Refining a minibinder against a Deinococcus endonuclease

The starting design is a 90-residue minibinder that rests its third and fourth helices against an endonuclease from Deinococcus, or possibly one domain of it. All structures and binding changes here come from a computational model, and none is measured.

Target sequence: MAISLHQVQRIKEAYAAGELDPGIAQSAGVSIATAKRYRQKLGLKTNSVTALRGEEGEQLVAEAARARGLSVVMRPTNNDKSDFVIQGQRVDVKATMQLADGSWRFRLPRERRSFYGGYTYPKDYAADCELVVLVALRAFGAPDFYLLPTHDLPLDVRIRAGGPYDVIRNDWSLLDMHLLALSA

Starting binder: PEEIDEESEEPMTDEEITRFIKQSLELPPEERPDYLERLFFVALRRSKEKLTDEVIARMAKKFIYMLLLNLPDEDASKTIEKVGERLRRM

The predicted pose of the binder on its target:
Amino acid sequence: MAISLHQVQRIKEAYAAGELDPGIAQSAGVSIATAKRYRQKLGLKTNSVTALRGEEGEQLVAEAARARGLSVVMRPTNNDKSDFVIQGQRVDVKATMQLADGSWRFRLPRERRSFYGGYTYPKDYAADCELVVLVALRAFGAPDFYLLPTHDLPLDVRIRAGGPYDVIRNDWSLLDMHLLALSA
Amino acid sequence: PEEIDEESEEPMTDEEITRFIKQSLELPPEERPDYLERLFFVALRRSKEKLTDEVIARMAKKFIYMLLLNLPDEDASKTIEKVGERLRRM
């Protein structure tokens, strides 16, 4: 199904404004299926945080880790649990799209749905995984990765270019070494 | 904030270091980077590790994570810069 150059431009503009596929479709005058197909054809990752976390963030982390020669073992998918082990450490992945102000905001909720009954229980990153990987996605361009230890992990992490997280941007050395030995 | 014990021979624990980092917010903002720089170097000395470049880099990296997770961005940025400047002079 062909669409006009004007419709393609409208898709790009709506996407850049942060719209999800239904809003892109409305803005461009196309069906939701067409908006999704053309967004994917243009290489644009969905603005949906849930979909990004479930598919693209995890794949990007696995690809980046493997490109660095790190061992990646992927467990069967579970929406409420850490998805894989890298260098023998359990890892959780959180991905978000860059906000209009150029920052990324990662919300790390203390509760999550349990596999064993659908009941929510507190998410304890120190008990469930040793690291969290924050994936800072862009509409155009490569993602950035930030590895954080789960000890004292705050519930809300905001990252911006020029901020203090720059010193650990794309620094995978936490996976190349054991947790630091400042305490026994 | 609590005074950093420069005379002790006992290594500082992560919990102790984190406590000092959080308490630094009780200081006026302009005093926090100096206090936190001193904390790092006291922790480094009290570790009793042979201070090779590798050991210093490892301990500095761990301290950076503690700063990022426990301080507002501006305080963390200034402290990281100040520690880095002193390390480069070593």

On binder helix 3, Tyr65, Leu68 and Leu69 cover a largely hydrophobic patch of the target that includes Leu148, Pro149, Pro164, Tyr165 and Ile168. Nearby, the binder's Lys61 pairs with target Asp171, and its Lys62 lies against target Leu182. From helix 4, Asp73 and Ile80 reach the target's Pro164 and Val167, respectively. Every swap below is in the binder, and each variant is compared with the reference, the best design up to that point.

The first variant is Met59→Tyr/Leu68→Ser, both in helix 3. Met59 has no lasting contact with the target, while Leu68 sits against its Pro164, Tyr165 and Ile168. The calculation strongly disfavors the pair and finds no reliable binding pose. A small polar serine would leave that hydrophobic surface uncovered, although the tyrosine may share the blame.

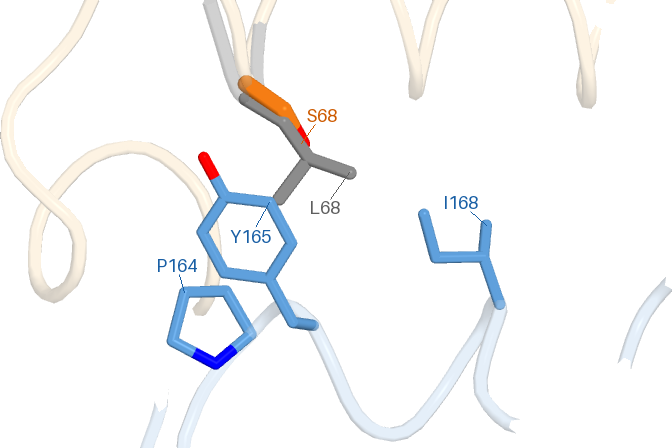
Leu68→Ser overlaid on the reference pose near target Pro164, Tyr165 and Ile168, with the old side chain gray, the new one orange and target residues blue. Each close-up shows one of several predicted models, with close polar atoms joined by dashes; a bond that most other predictions lack is treated as absent in the text.

Leu36→Ala shortens a helix 2 residue that makes no consistent contact with the target. Predicted affinity increases greatly, and this variant becomes the reference. Alanine does not engage the target either, so the contacts leave the gain unexplained. An effect on how the binder's own helices pack is one possibility.

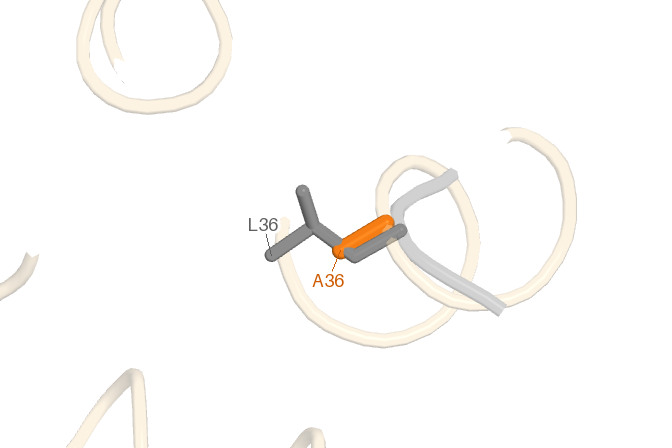
Leu36→Ala, with no target residue near enough to draw.

Asp73→Asn replaces an acid with an amide in helix 4, where the aspartate touches target Pro164. The variant is far superior by the score and is carried forward. Asn73 keeps the proline contact and adds a hydrogen bond to the backbone of target Arg158, while binder Ser77 also settles against Pro164. The amide can donate a hydrogen bond, which a charged aspartate cannot, and is probably easier to bury beside a nonpolar ring.

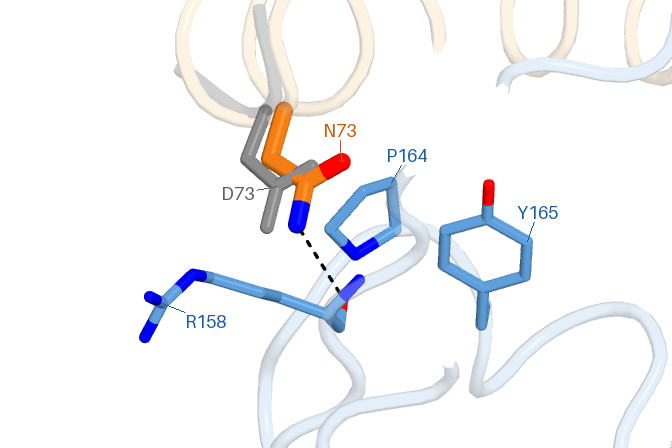
Asp73→Asn beside target Arg158, Pro164 and Tyr165.

Lys62→Gln alters a helix 3 side chain that now lies against target Leu179 and Leu182. It ranks much lower. Glutamine holds no stable contact, and the binder shifts on the target. Lysine's long carbon chain can act as a hydrophobic surface, and the shorter, neutral glutamine may be unable to stand in for it.

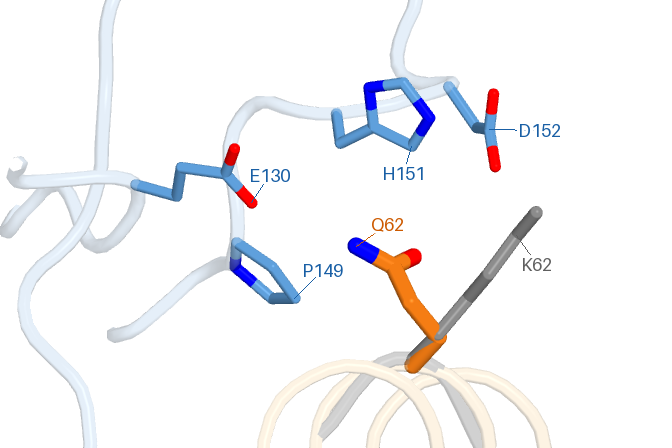
Lys62→Gln with the old binder overlaid on the new pose, near target Glu130, Pro149, His151 and Asp152.

Lys62→Arg keeps a long, positively charged side chain in place of the lysine beside the same two leucines. Predicted affinity decreases, though less than with glutamine. Arginine retains target Leu182 but trades Leu179 for Met177. Charge and length are evidently not enough, and lysine's slimmer tip may fit better.

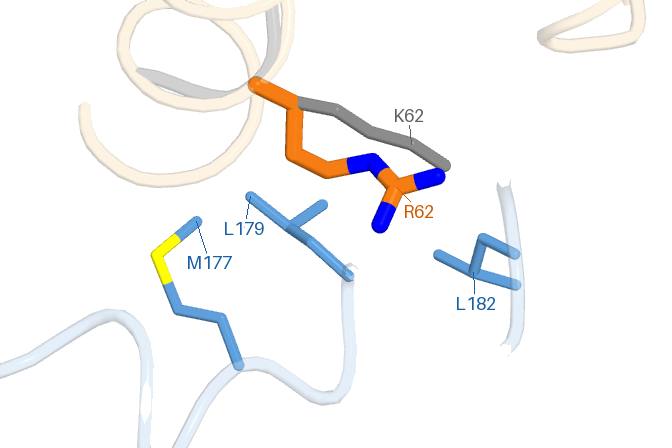
Lys62→Arg among target Met177, Leu179 and Leu182.

In helix 4, Ile80→Met exchanges one hydrophobic residue for another at a position touching target Pro164 and Val167. The result is far inferior by the score, with no dependable pose. Shape seems to matter here, since compact, branched isoleucine offers a firmer surface than flexible methionine.

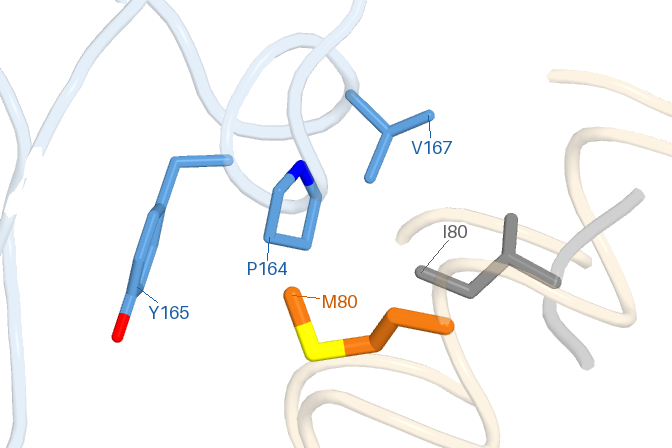
Ile80→Met near target Pro164, Tyr165 and Val167.

Tyr65→Ala removes the helix 3 ring that spans target Leu148, Pro149, Ile168, Leu174 and Leu179. Predicted affinity falls sharply, and the model can no longer place the binder with confidence. A methyl group cannot cover so broad a patch, which suggests that this tyrosine is a central anchor.

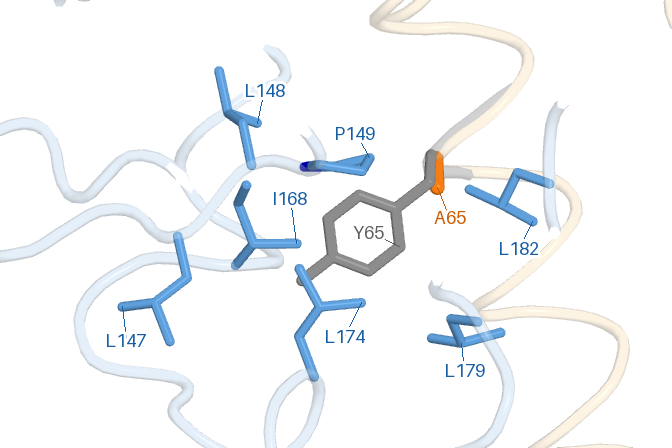
Tyr65→Ala overlaid on the reference pose, near target Leu148, Pro149, Ile168, Leu174 and Leu179.

Lys61→Ser changes the helix 3 residue that forms a salt bridge with target Asp171 and a hydrogen bond with target Ser173. This swap is heavily disfavored by the calculation, and no trustworthy pose emerges. Serine is polar but short and uncharged, so it probably cannot supply either link.

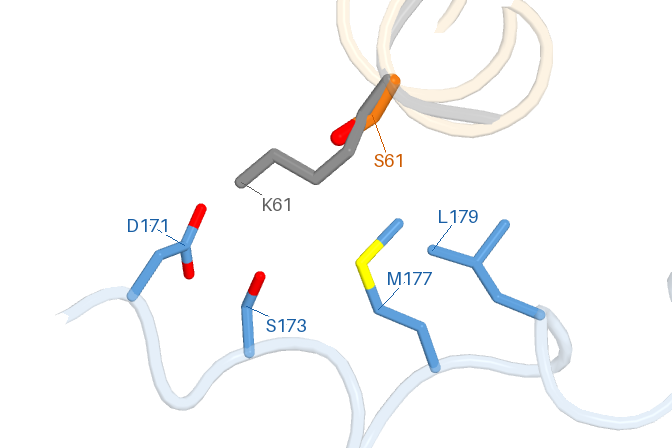
Lys61→Ser overlaid on the reference pose, near target Asp171, Ser173, Met177 and Leu179.

Ser77→Val puts a larger, nonpolar side chain on helix 4, where serine touches target Pro164. The variant ranks far below the reference and lacks a well-defined pose. Valine might seem a natural partner for proline, but its branch may crowd a close approach, and it is also a rather poor helix former.

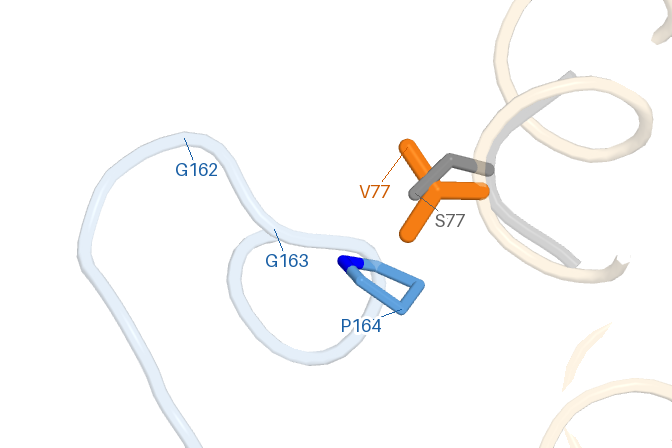
Ser77→Val overlaid on the reference pose, near target Gly162, Gly163 and Pro164.

Asp14→Ser/Glu15→Gln neutralizes two acids in helix 1. Asp14 only grazes target Ala181 and Leu182, and Glu15 brushes target Ser183 and Ala184. The pair is inferior by the score. Ser14 gains a hydrogen bond to the backbone of Leu182, and Gln15 still skims Ala184. These contacts do not account for the loss, but they show that an added hydrogen bond need not improve a design.

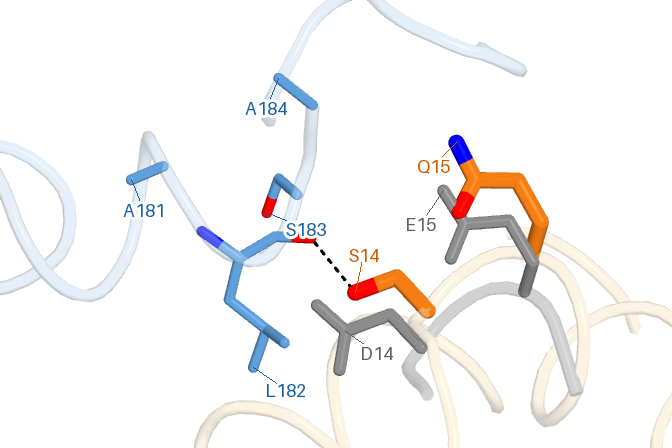
Asp14→Ser/Glu15→Gln beside target Ala181, Leu182, Ser183 and Ala184.

Lys62→Met/Asn73→Leu makes two interface positions hydrophobic. Lys62 rests on target Leu179 and Leu182, while Asn73 touches target Pro164 and bonds to the backbone of Arg158. Predicted affinity drops steeply, and the pose becomes uncertain. Leucine's side chain cannot make that hydrogen bond, and methionine lacks lysine's charged tip. Either swap, or both, could be responsible.

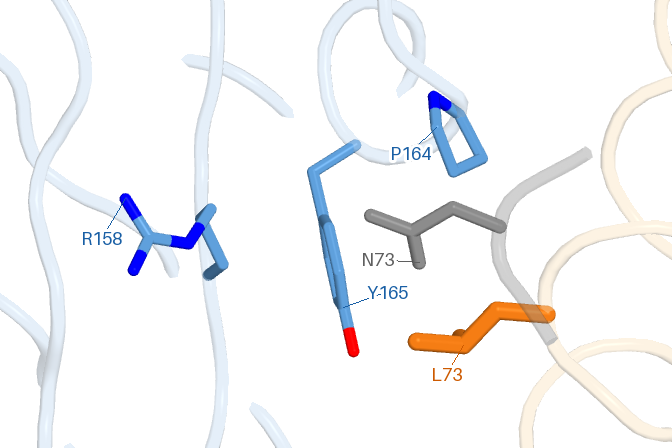
Asn73→Leu near target Arg158, Pro164 and Tyr165.

Leu69→Phe introduces a ring in helix 3, where leucine touches target Pro149 and Leu153. The two designs rank about level, so the reference stays. Phenylalanine extends the contact to target Leu148, Asp152 and Pro154. The pose shifts, and binder Tyr65 gains a hydrogen bond to the backbone of target Leu147, but Lys62 loses target Leu182. The gains and losses may simply cancel.

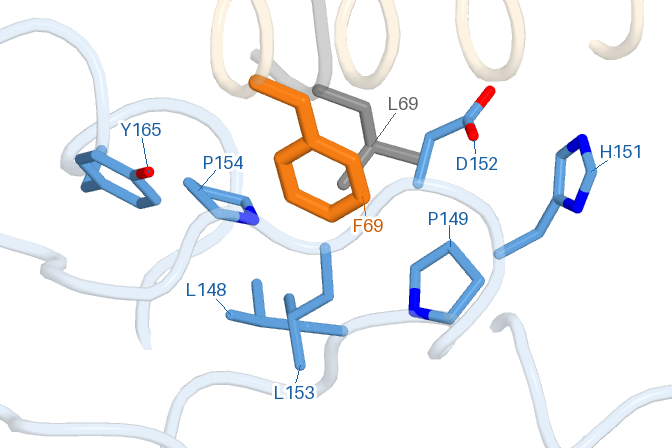
Leu69→Phe among target Leu148, Pro149, Asp152, Leu153 and Pro154.

Leu69→Tyr/Asn70→His replaces that same leucine, on target Pro149 and Leu153, along with a neighbor that has no regular target contact. The calculation favors this variant, which becomes the reference. Tyr69 lies against target Leu148, Asp152, Leu153 and Pro154 and hydrogen-bonds to the backbone of Pro149, while His70 touches Asp152. Binder Tyr65 again bonds to the backbone of target Leu147. Since phenylalanine also produced that bond without a net gain, the benefit more plausibly comes from the new hydroxyl, the histidine or both.

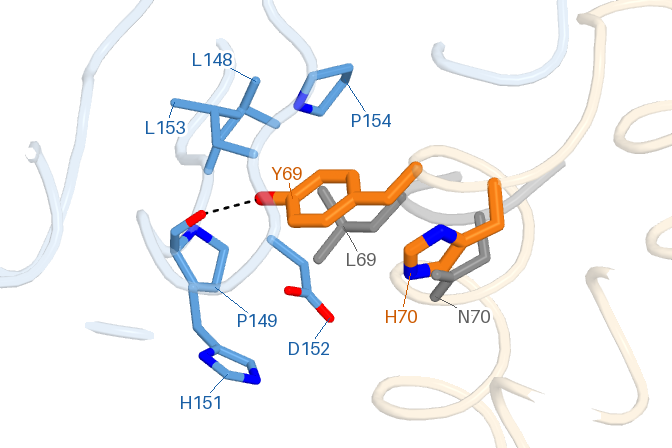
Leu69→Tyr/Asn70→His beside target Leu148, Pro149, Asp152, Leu153 and Pro154.

Lys61→Tyr substitutes an aromatic residue for the lysine that pairs with target Asp171, bonds to Ser173 and now also touches Leu182. It ranks much lower. Tyrosine hydrogen-bonds to both Asp171 and Ser173 and reaches target Leu179, but the salt bridge is gone. Binder Glu54 and Arg58 pick up target His178 and Leu182, respectively, while Leu68 loses target Ile168 and Asn73 loses its backbone bond. Taken with the serine result, this suggests that position 61 needs its positive charge.

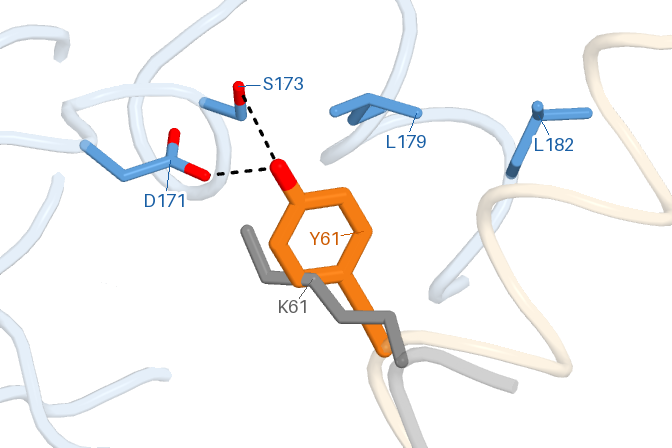
Lys61→Tyr near target Asp171, Ser173, Leu179 and Leu182.

Tyr65→Ala/Leu68→Tyr moves an aromatic ring one turn along helix 3. Tyr65 covers target Leu148, Pro149, Ile168 and Leu174 and bonds to the Leu147 backbone, while Leu68 meets target Pro164, Tyr165 and Ile168. The variant is far inferior by the score, and no convincing pose is found. Alanine at 65 was already very costly alone, so this shows only that tyrosine at 68 does not rescue it.

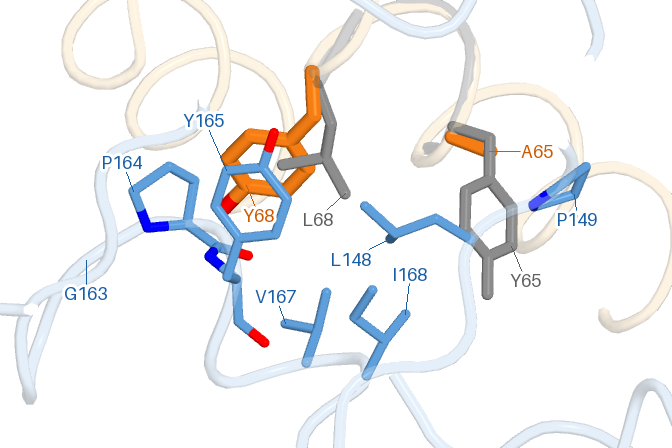
Tyr65→Ala/Leu68→Tyr overlaid on the reference pose, near target Leu148, Pro149, Pro164, Tyr165 and Ile168.

Arg58→Met/Ile64→Asp changes two helix 3 residues, of which Arg58 just brushes target Leu182 and Ile64 rests on target Val167. Predicted affinity decreases greatly. The binder moves, with Met58 meeting target Tyr119 and Asp64 finding no lasting partner. Binder Tyr69 now packs against target Pro149, but Asn73 loses its backbone bond and Ala76 leaves target Pro164. A charge facing valine is a plausible cause, though the two swaps cannot be separated.

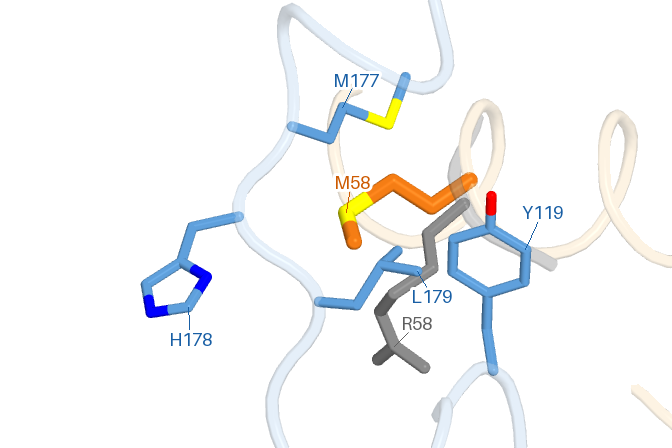
Arg58→Met with the old binder overlaid on the new pose, near target Tyr119, Met177, His178 and Leu179.

The best design overall carries Leu36→Ala/Leu69→Tyr/Asn70→His/Asp73→Asn. It ranks far above the starting design, and its interface is predicted with confidence.

Final binder: PEEIDEESEEPMTDEEITRFIKQSLELPPEERPDYAERLFFVALRRSKEKLTDEVIARMAKKFIYMLLYHLPNEDASKTIEKVGERLRRM

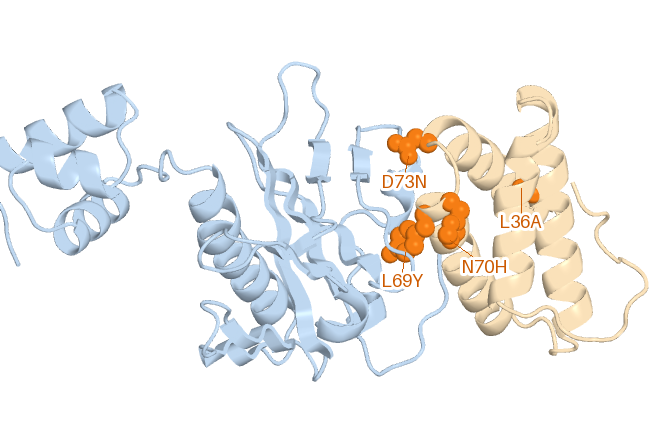
The whole final complex, with the target pale blue, the binder pale orange and the side chains that differ from the start as orange spheres.

Against this target, the predictions favor a hydrophobic center on helix 3 with well-placed polar groups around it. Binder Tyr65 supplies a large ring over target Leu148, Pro149, Ile168 and Leu174. Leu68 and Ile64 extend the nonpolar cover toward target Pro164, Tyr165 and Val167, although both were changed only in paired swaps. Lysine is preferred at 61, for its salt bridge to target Asp171, and at 62, where even arginine falls short. Tyr69 and His70 are favored together along the target loop from Pro149 to Pro154.

On helix 4, around target Pro164, the predictions favor a neutral hydrogen-bonding amide at 73, a small side chain at 77 and branched isoleucine at 80. Away from the interface, they prefer alanine to leucine at 36. They argue against trimming the central ring, removing the charge at 61, adding bulk at 77, or assuming that more contacts or more hydrophobic side chains will raise predicted affinity.